# Substitutions in a minibinder against a sodium:proton antiporter

The target is a sodium:proton antiporter from Pseudomonadota, or possibly one domain of it.

Target sequence: MRRVTAALGLTGRFVRALVLSAWQTVRVIFRASTDADRAPVPAFVRVRFAPMTETGAALLGCMVSLTPGTTTLDIDMGQHELLVHVLDRADIDGLVDGIRTDFEPGLLALFGTGEGA

Starting binder sequence: SPESEEERRQRAFNLLFKGNPELIRLWRELVKYAKKLGEDSLIVSGLLHFLMKAPVLGIPISEEEAEELVAAVAEEDPELARLAKRFMKAMISQ

Predicted complex (target, then binder):
């Protein structure tokens, strides 16, 4: 029961992320082309994730890559960190919040290892 | 410990690259080089986002799209463009 509910919730969040990804990419490019002072400042950021299996971490990385303006460049299973590139560093807090609220709960229900960070 | 940091990374990317070690290796080379160029390049940023999102979304990369991307990247850094071309060629051939 819990795993079915988590899978359905995760699917819905995944679909939402797909729709939003294209829109935010367009917004970033549009802002850069129309106002140099509003040009985004990209960043590499490391984001810690709660302990989960390699499959869970890979899916988390995939979901982050589908999130608008972000992509996963590497996954460190030893430190439980994603290396993420964001098109606009102002979005880093939103990225972290999205991982914590939109992706991690369902992934932990399916792939969690039970070791709290 | 026999498991290297590289082996851990390869396991994590298996689902994304269908277990293709050449794609994983080329991706790592591309990212490592892109980080040397700096965090603030929008062309580098666009390259990394396009190349990662295309396989996840199931979007094929046409020869025309690849040429346009390579040309834009080459204006920033010709070596990065060569690495991107190698990655795209490997992705298309898998």

All structures and effects described here are predicted, and none has been measured.

## Round 1: Ala12 to Pro, Ser45 to Glu

The predicted verdict on Ala12 to Pro with Ser45 to Glu is detrimental. Neither the starting binder nor this variant docks reliably, so contacts cannot explain the result. Proline may disrupt helix 1, but its effect is inseparable from that of the new charge in helix 3.

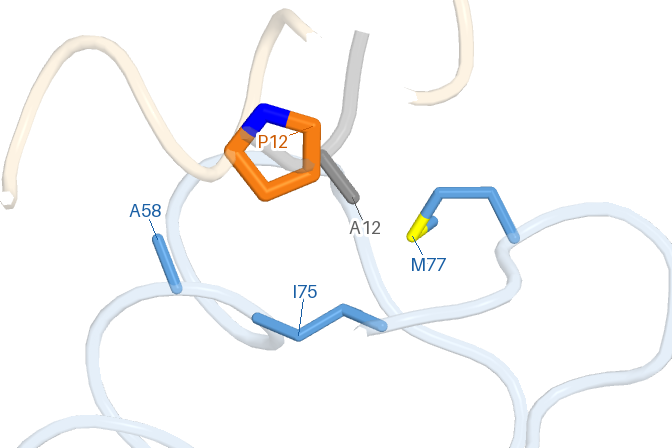
Ala12 to Pro, with the old side chain gray, the new one orange, and target Ala58, Ile75 and Met77 blue. In every panel, a dashed line is a polar contact in that particular model; the text goes by what most predictions agree on, which may be fewer bonds.

## Round 2: Arg9 to Tyr, Lys35 to Asp, Ser41 to Met, Met52 to Ile

With these four substitutions, the binder's modelled grip loosens. Helices 1 and 2 each lose a positive charge, but the binding geometry remains too uncertain to assign a cause.

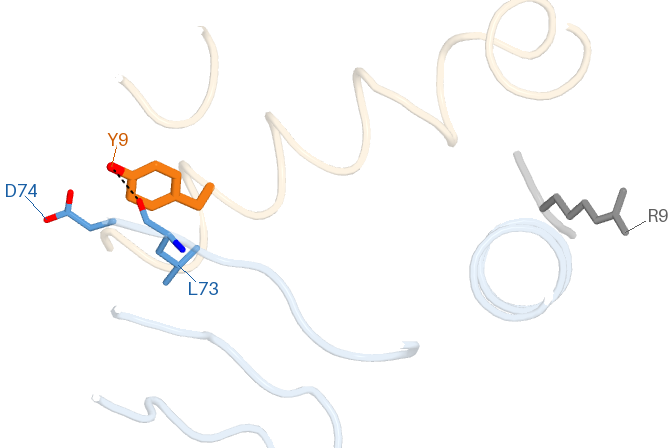
Arg9 to Tyr near target Leu73 and Asp74, with the old binder superposed on the new pose.

## Round 3: Asp40 to Val, His49 to Met

With Asp40 to Val and His49 to Met in place, the binder is expected to bind worse. Making a loop and helix 3 more hydrophobic yields no dependable placement on the target.

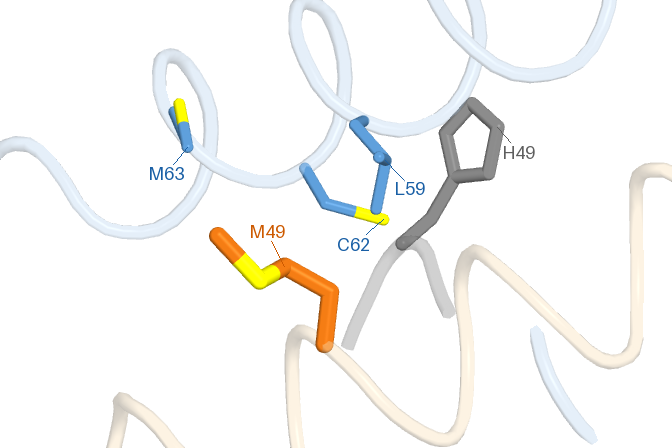
His49 to Met near target Leu59, Cys62 and Met63, with the old binder superposed on the new pose.

## Round 4: Arg11 to Val, Lys53 to Gly

Against the starting design, Arg11 to Val with Lys53 to Gly is computed to be worse. Both remove positive charge and introduce poorer helix formers, in helices 1 and 3, but there are no trustworthy contacts to interpret.

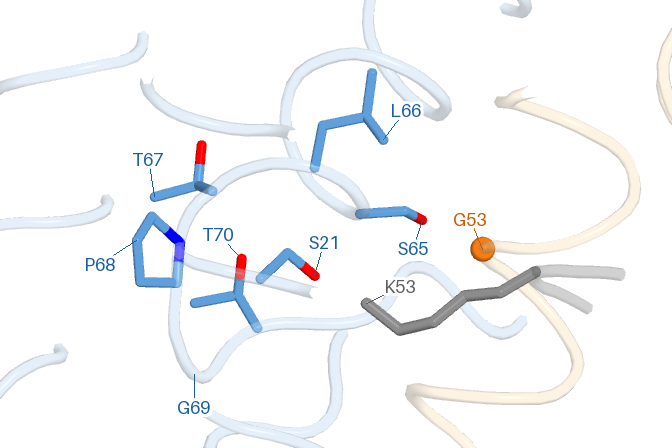
Lys53 to Gly near target Ser21 and Ser65 through Thr70.

## Round 5: Arg11 to Tyr, Glu39 to Pro

Arg11 to Tyr with Glu39 to Pro is predicted to give an improved binder, and both are carried forward. A well-defined complex appears, with Tyr11 against target Glu54. Loop residue Pro39 rests on target Pro42, Ala43 and Phe44, and its backbone hydrogen-bonds to target His85. Proline may stiffen the loop and suit this nonpolar patch better than glutamate, although neither substitution is tested alone.

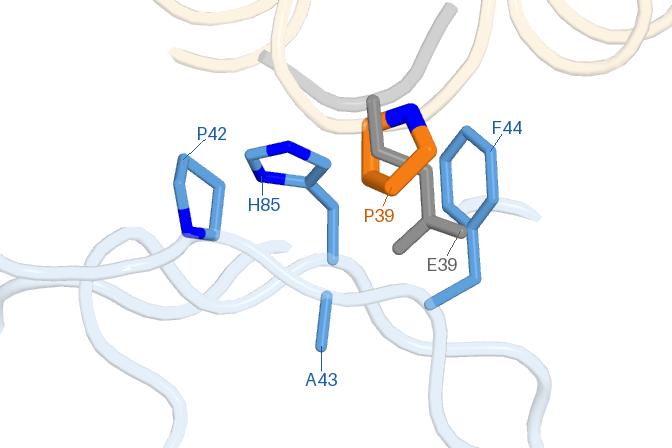
Glu39 to Pro near target Pro42, Ala43, Phe44 and His85, with the old binder superposed on the new pose.

## Round 6: Ala12 to Gly, Ser41 to Asn, Ser45 to Ala, Phe50 to Glu

Predicted binding after these substitutions is far better than that of the best design so far, and all four are kept. Where Ala12 lay against target Ile75, Gly12 forms a backbone-to-backbone hydrogen bond, perhaps because losing the methyl lets helix 1 approach the strand. Ala45 replaces serine's hydrogen bond to target His85 with packing. Positions 41 and 50 make no persistent contact before or after.

The binder shifts, bringing Phe13 onto target Leu73 and moving Glu5 away from the like-charged target Asp76. Arg8 leaves target Met77, and Arg9 loses its salt bridge to target Asp74. No single substitution can take the credit.

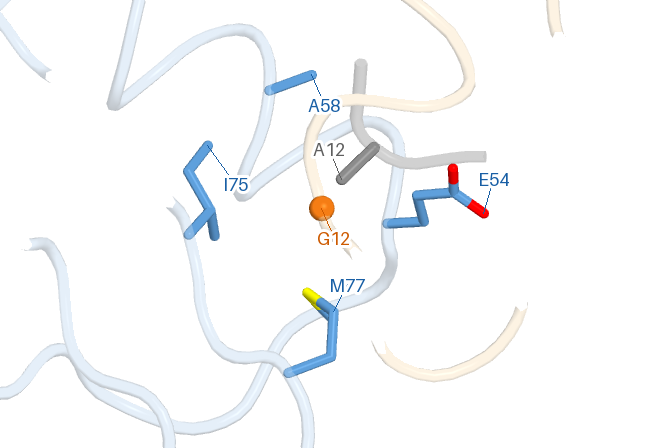
Ala12 to Gly near target Glu54, Ala58, Ile75 and Met77.

## Round 7: Tyr11 to Arg, Lys35 to Arg

Tyr11 to Arg with Lys35 to Arg is computed to be detrimental. Tyr11, by now lying on target Asp74, gives way to an arginine that forms a salt bridge with target Glu54, while Arg9 pairs with target Asp74 and Asp76. In helix 2, Arg35, like lysine, touches target Phe44 and Leu83 close to the positive target Arg46. Arginine may tolerate that neighbor less well, but the contacts do not clearly explain the loss.

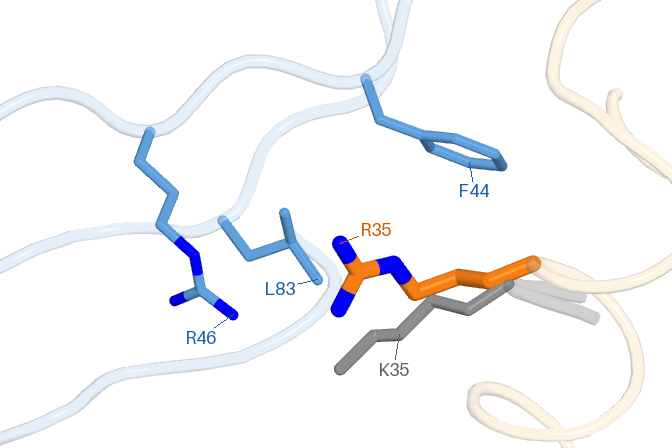
Lys35 to Arg near target Phe44, Arg46 and Leu83.

## Round 8: Tyr11 to Arg, Ala84 to Val

With Tyr11 to Arg and Ala84 to Val, the predicted grip neither tightens nor loosens appreciably, and the pair is dropped. The binder repositions, and Arg11 meets target Glu54 and Met77 without a salt bridge, while Arg8 gains one with target Asp76. Position 84, in helix 5, remains without stable contact. The comparison casts suspicion on Arg35 in round 7.

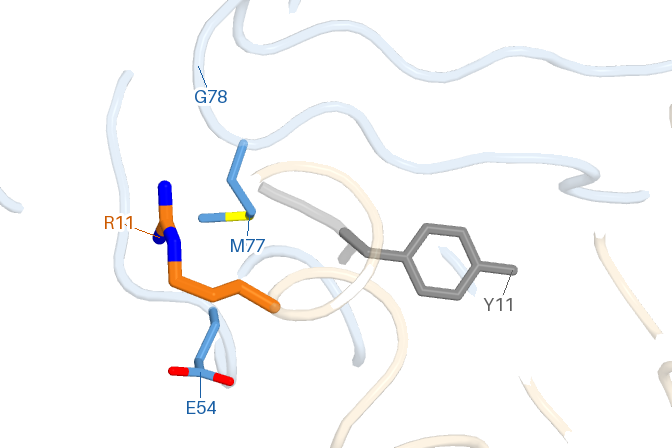
Tyr11 to Arg near target Glu54, Met77 and Gly78, with the old binder superposed on the new pose.

## Round 9: Leu42 to Glu, Ile43 to Leu

With Leu42 to Glu and Ile43 to Leu in helix 3, the binder is expected to bind worse. Leu42 grazes target Pro42 and Leu87, whereas Glu42 makes no lasting contact, and neither residue at 43 does. A charge may be unwelcome beside that nonpolar patch. The altered pose adds contacts, including a salt bridge from Arg28 to target Asp74, without rescuing the variant.

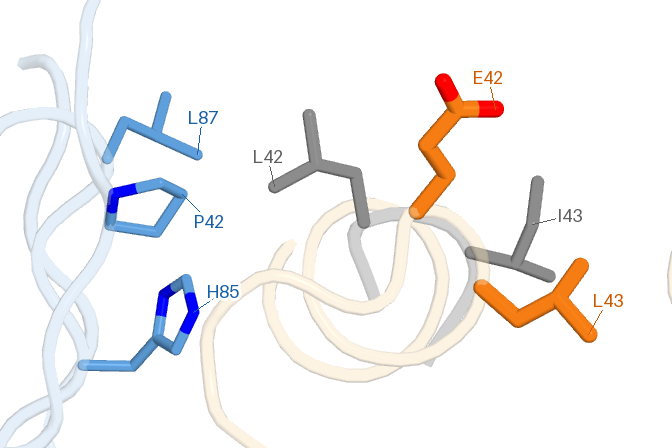
Leu42 to Glu and Ile43 to Leu near target Pro42, His85 and Leu87.

## Round 10: Lys35 to Arg, Leu42 to Glu

Relative to the best design so far, Lys35 to Arg with Leu42 to Glu is predicted to be far worse. Arg35 stays near target Arg46, and Glu42 gives up leucine's light contacts. Two unfavorable changes may be adding up, even though His49 gains packing against target Gly69, Thr70 and Thr71.

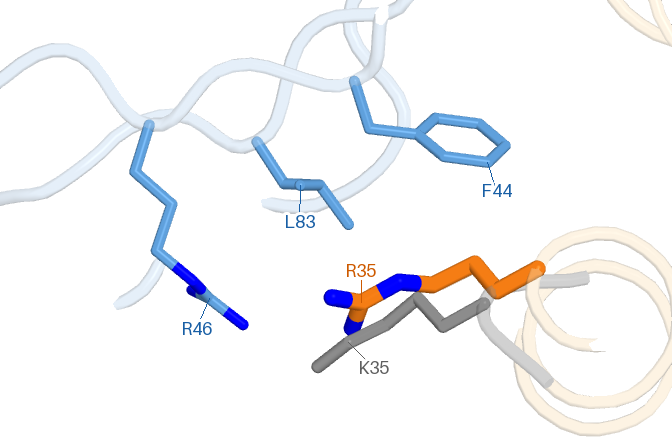
Lys35 to Arg beside target Phe44, Arg46 and Leu83.

## Round 11: Leu42 to Ile, Leu57 to Phe

Leu42 to Ile with Leu57 to Phe is modelled as a severely impaired binder. Ile42 loses leucine's contacts, and Pro39 leaves target Pro42. Further along helix 3, Phe57 retains target Leu66 and also reaches target Leu18. Both substitutions preserve hydrophobicity, suggesting that shape matters at one or both sites.

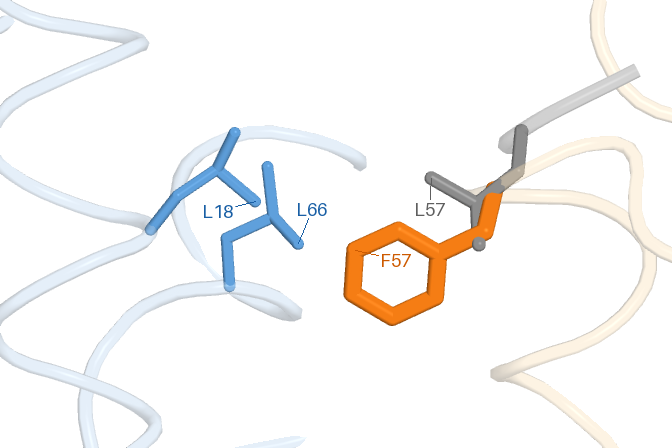
Leu57 to Phe near target Leu18 and Leu66.

## Round 12: Tyr11 to Arg, Ile43 to Leu

Computed binding after Tyr11 to Arg and Ile43 to Leu is better than that of the best design so far, and both are retained. In a shifted pose, Arg11 lies against target Met77 and forms a salt bridge with target Glu54. Arg8 pairs with target Asp76, and Arg9 meets target Asp74.

Charge complementarity plausibly helps, yet Arg11 brings no net gain in rounds 7 and 8. Leu43 may therefore contribute indirectly, despite having no stable contact of its own.

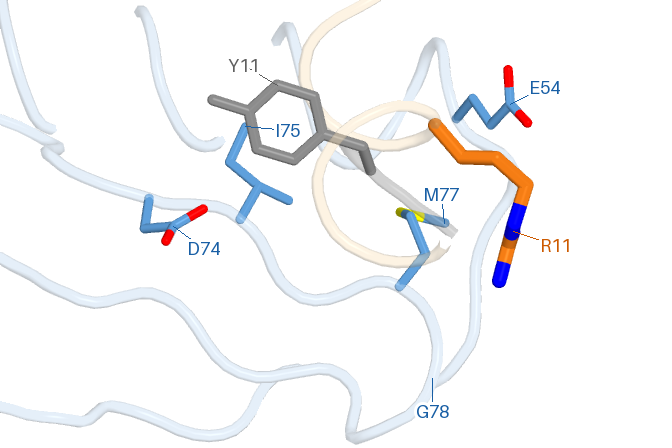
Tyr11 to Arg near target Glu54, Asp74 and Met77.

## Round 13: Arg11 to Lys, Leu57 to Ile

The predicted effect of Arg11 to Lys with Leu57 to Ile is detrimental. Lys11 still touches target Glu54 but loses the salt bridge and the contact with target Met77, and Arg8 no longer pairs with target Asp76. Ile57 only brushes target Leu66. Lysine's shorter reach, isoleucine's branching near the backbone, or both may be responsible.

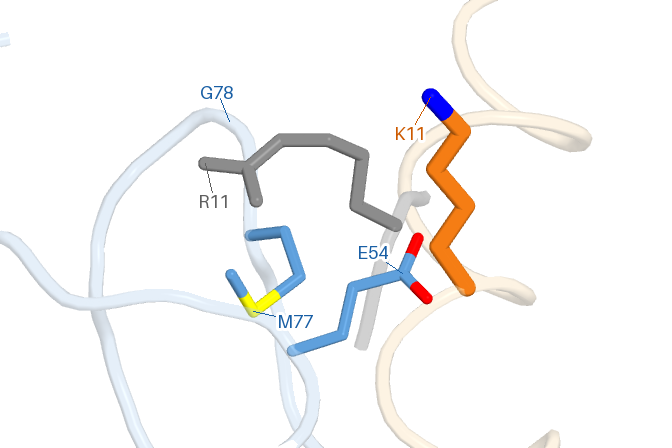
Arg11 to Lys near target Glu54, Met77 and Gly78.

## Round 14: Pro39 to Glu, His49 to Tyr

With Pro39 to Glu and His49 to Tyr, the computed grip loosens. As the binder moves, Glu39 loses target Pro42 but gains a hydrogen bond to the target Phe44 backbone and a salt bridge with target Arg89. His49 hydrogen-bonds to target Thr71 and His85 amid close packing, all of which Tyr49 abandons for target Thr25. The larger ring may not fit histidine's site, though its effect is not isolated.

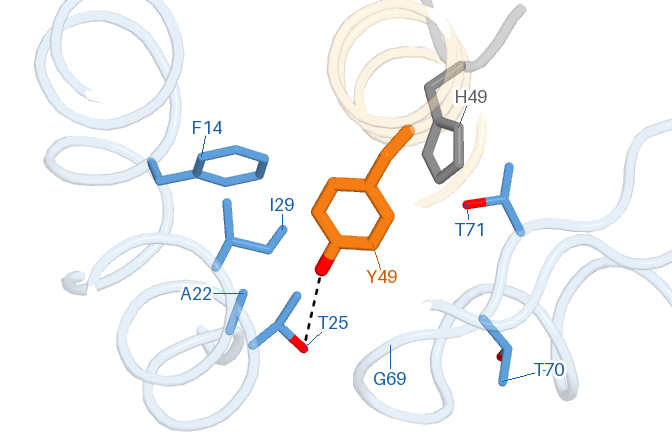
His49 to Tyr near target Thr25, Gly69, Thr70 and Thr71.

## Round 15: Lys35 to Arg, Leu42 to Glu

With Lys35 to Arg and Leu42 to Glu added to the round 12 design, the binder is expected to bind far worse. Arg35 gains packing on target Phe44 and Leu83 but remains near target Arg46. Glu42 forfeits light contact with target Val28 and Pro42, and Arg8 loses its salt bridge to target Asp76. As in round 10, misplaced charge is a possible cause.

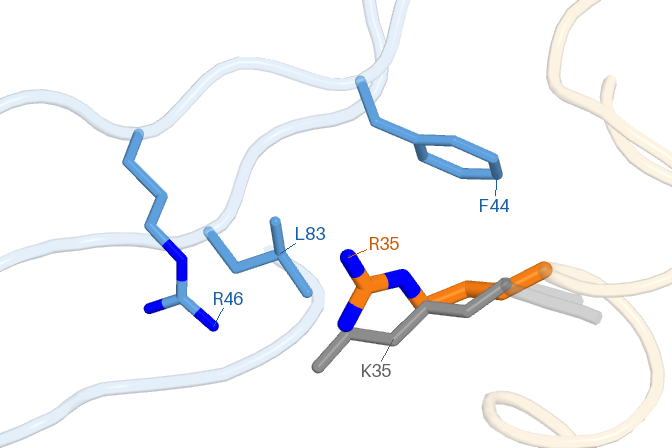
Lys35 to Arg with target Phe44, Arg46 and Leu83.

## Round 16: Arg8 to Tyr, Phe13 to Trp, Trp27 to Ile, Pro39 to Tyr

Against the best design so far, this variant is predicted to be far worse, and it no longer docks reliably. All four original residues contact the target: Arg8 at Asp76, Phe13 at Asp74 and Ile75, Trp27 at Leu73, and Pro39 at Pro42 through Phe44. Tyrosine cannot supply arginine's salt bridge, nor isoleucine tryptophan's side-chain hydrogen bond, but the individual costs are unknown.

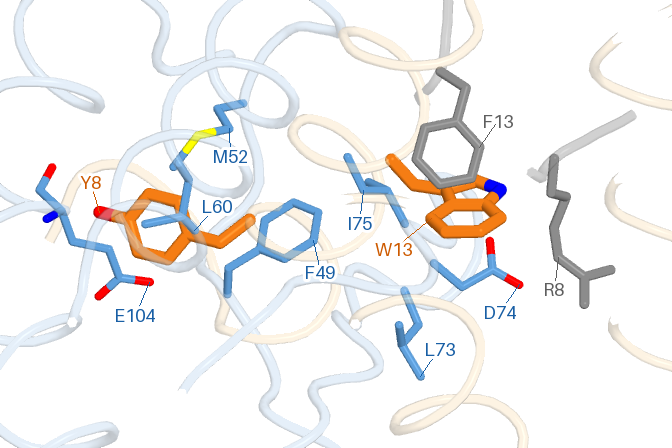
Arg8 to Tyr and Phe13 to Trp near target Leu73, Asp74 and Ile75, with the variant superposed on the earlier pose.

## Resulting design and design principles

The round 12 design is the best overall and is predicted to bind far better than the start. It carries Gly12, Pro39, Asn41, Leu43, Ala45 and Glu50, with the original Arg11 restored.

Final binder sequence: SPESEEERRQRGFNLLFKGNPELIRLWRELVKYAKKLGPDNLLVAGLLHELMKAPVLGIPISEEEAEELVAAVAEEDPELARLAKRFMKAMISQ

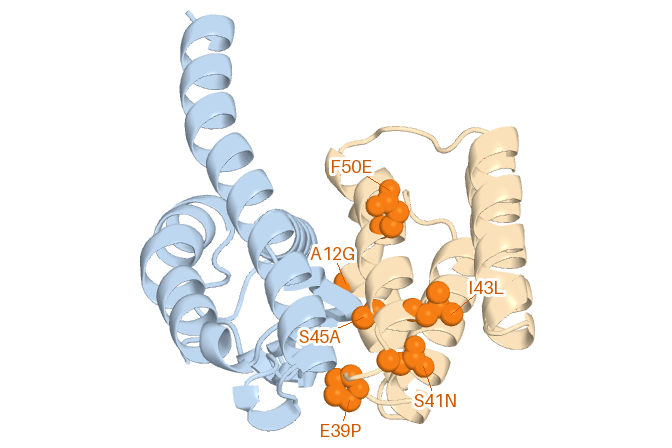
The final complex, with the target pale blue, the binder pale orange and side chains that differ from the start as orange spheres.

The predictions favor arginines at binder positions 8, 9 and 11, facing the acidic target Glu54, Asp74 and Asp76. They favor small residues where the helices approach target strands, with Gly12 by target Ile75 and Ala45 by target His85. Pro39 covers the nonpolar patch around target Phe44, while His49 hydrogen-bonds to target Thr71 and His85. Hydrophobic side chains complete the interface: Trp27, Val31 and Leu48 on target Leu73, and Leu16, Val56 and Leu57 across target Cys62 and Leu66.

The predictions disfavor variants that place arginine at 35 near target Arg46, replace Leu42, His49 or Leu57, or exchange several contact residues at once. Because substitutions always come in groups, these preferences are inferences, and extra contacts alone do not ensure better predicted binding.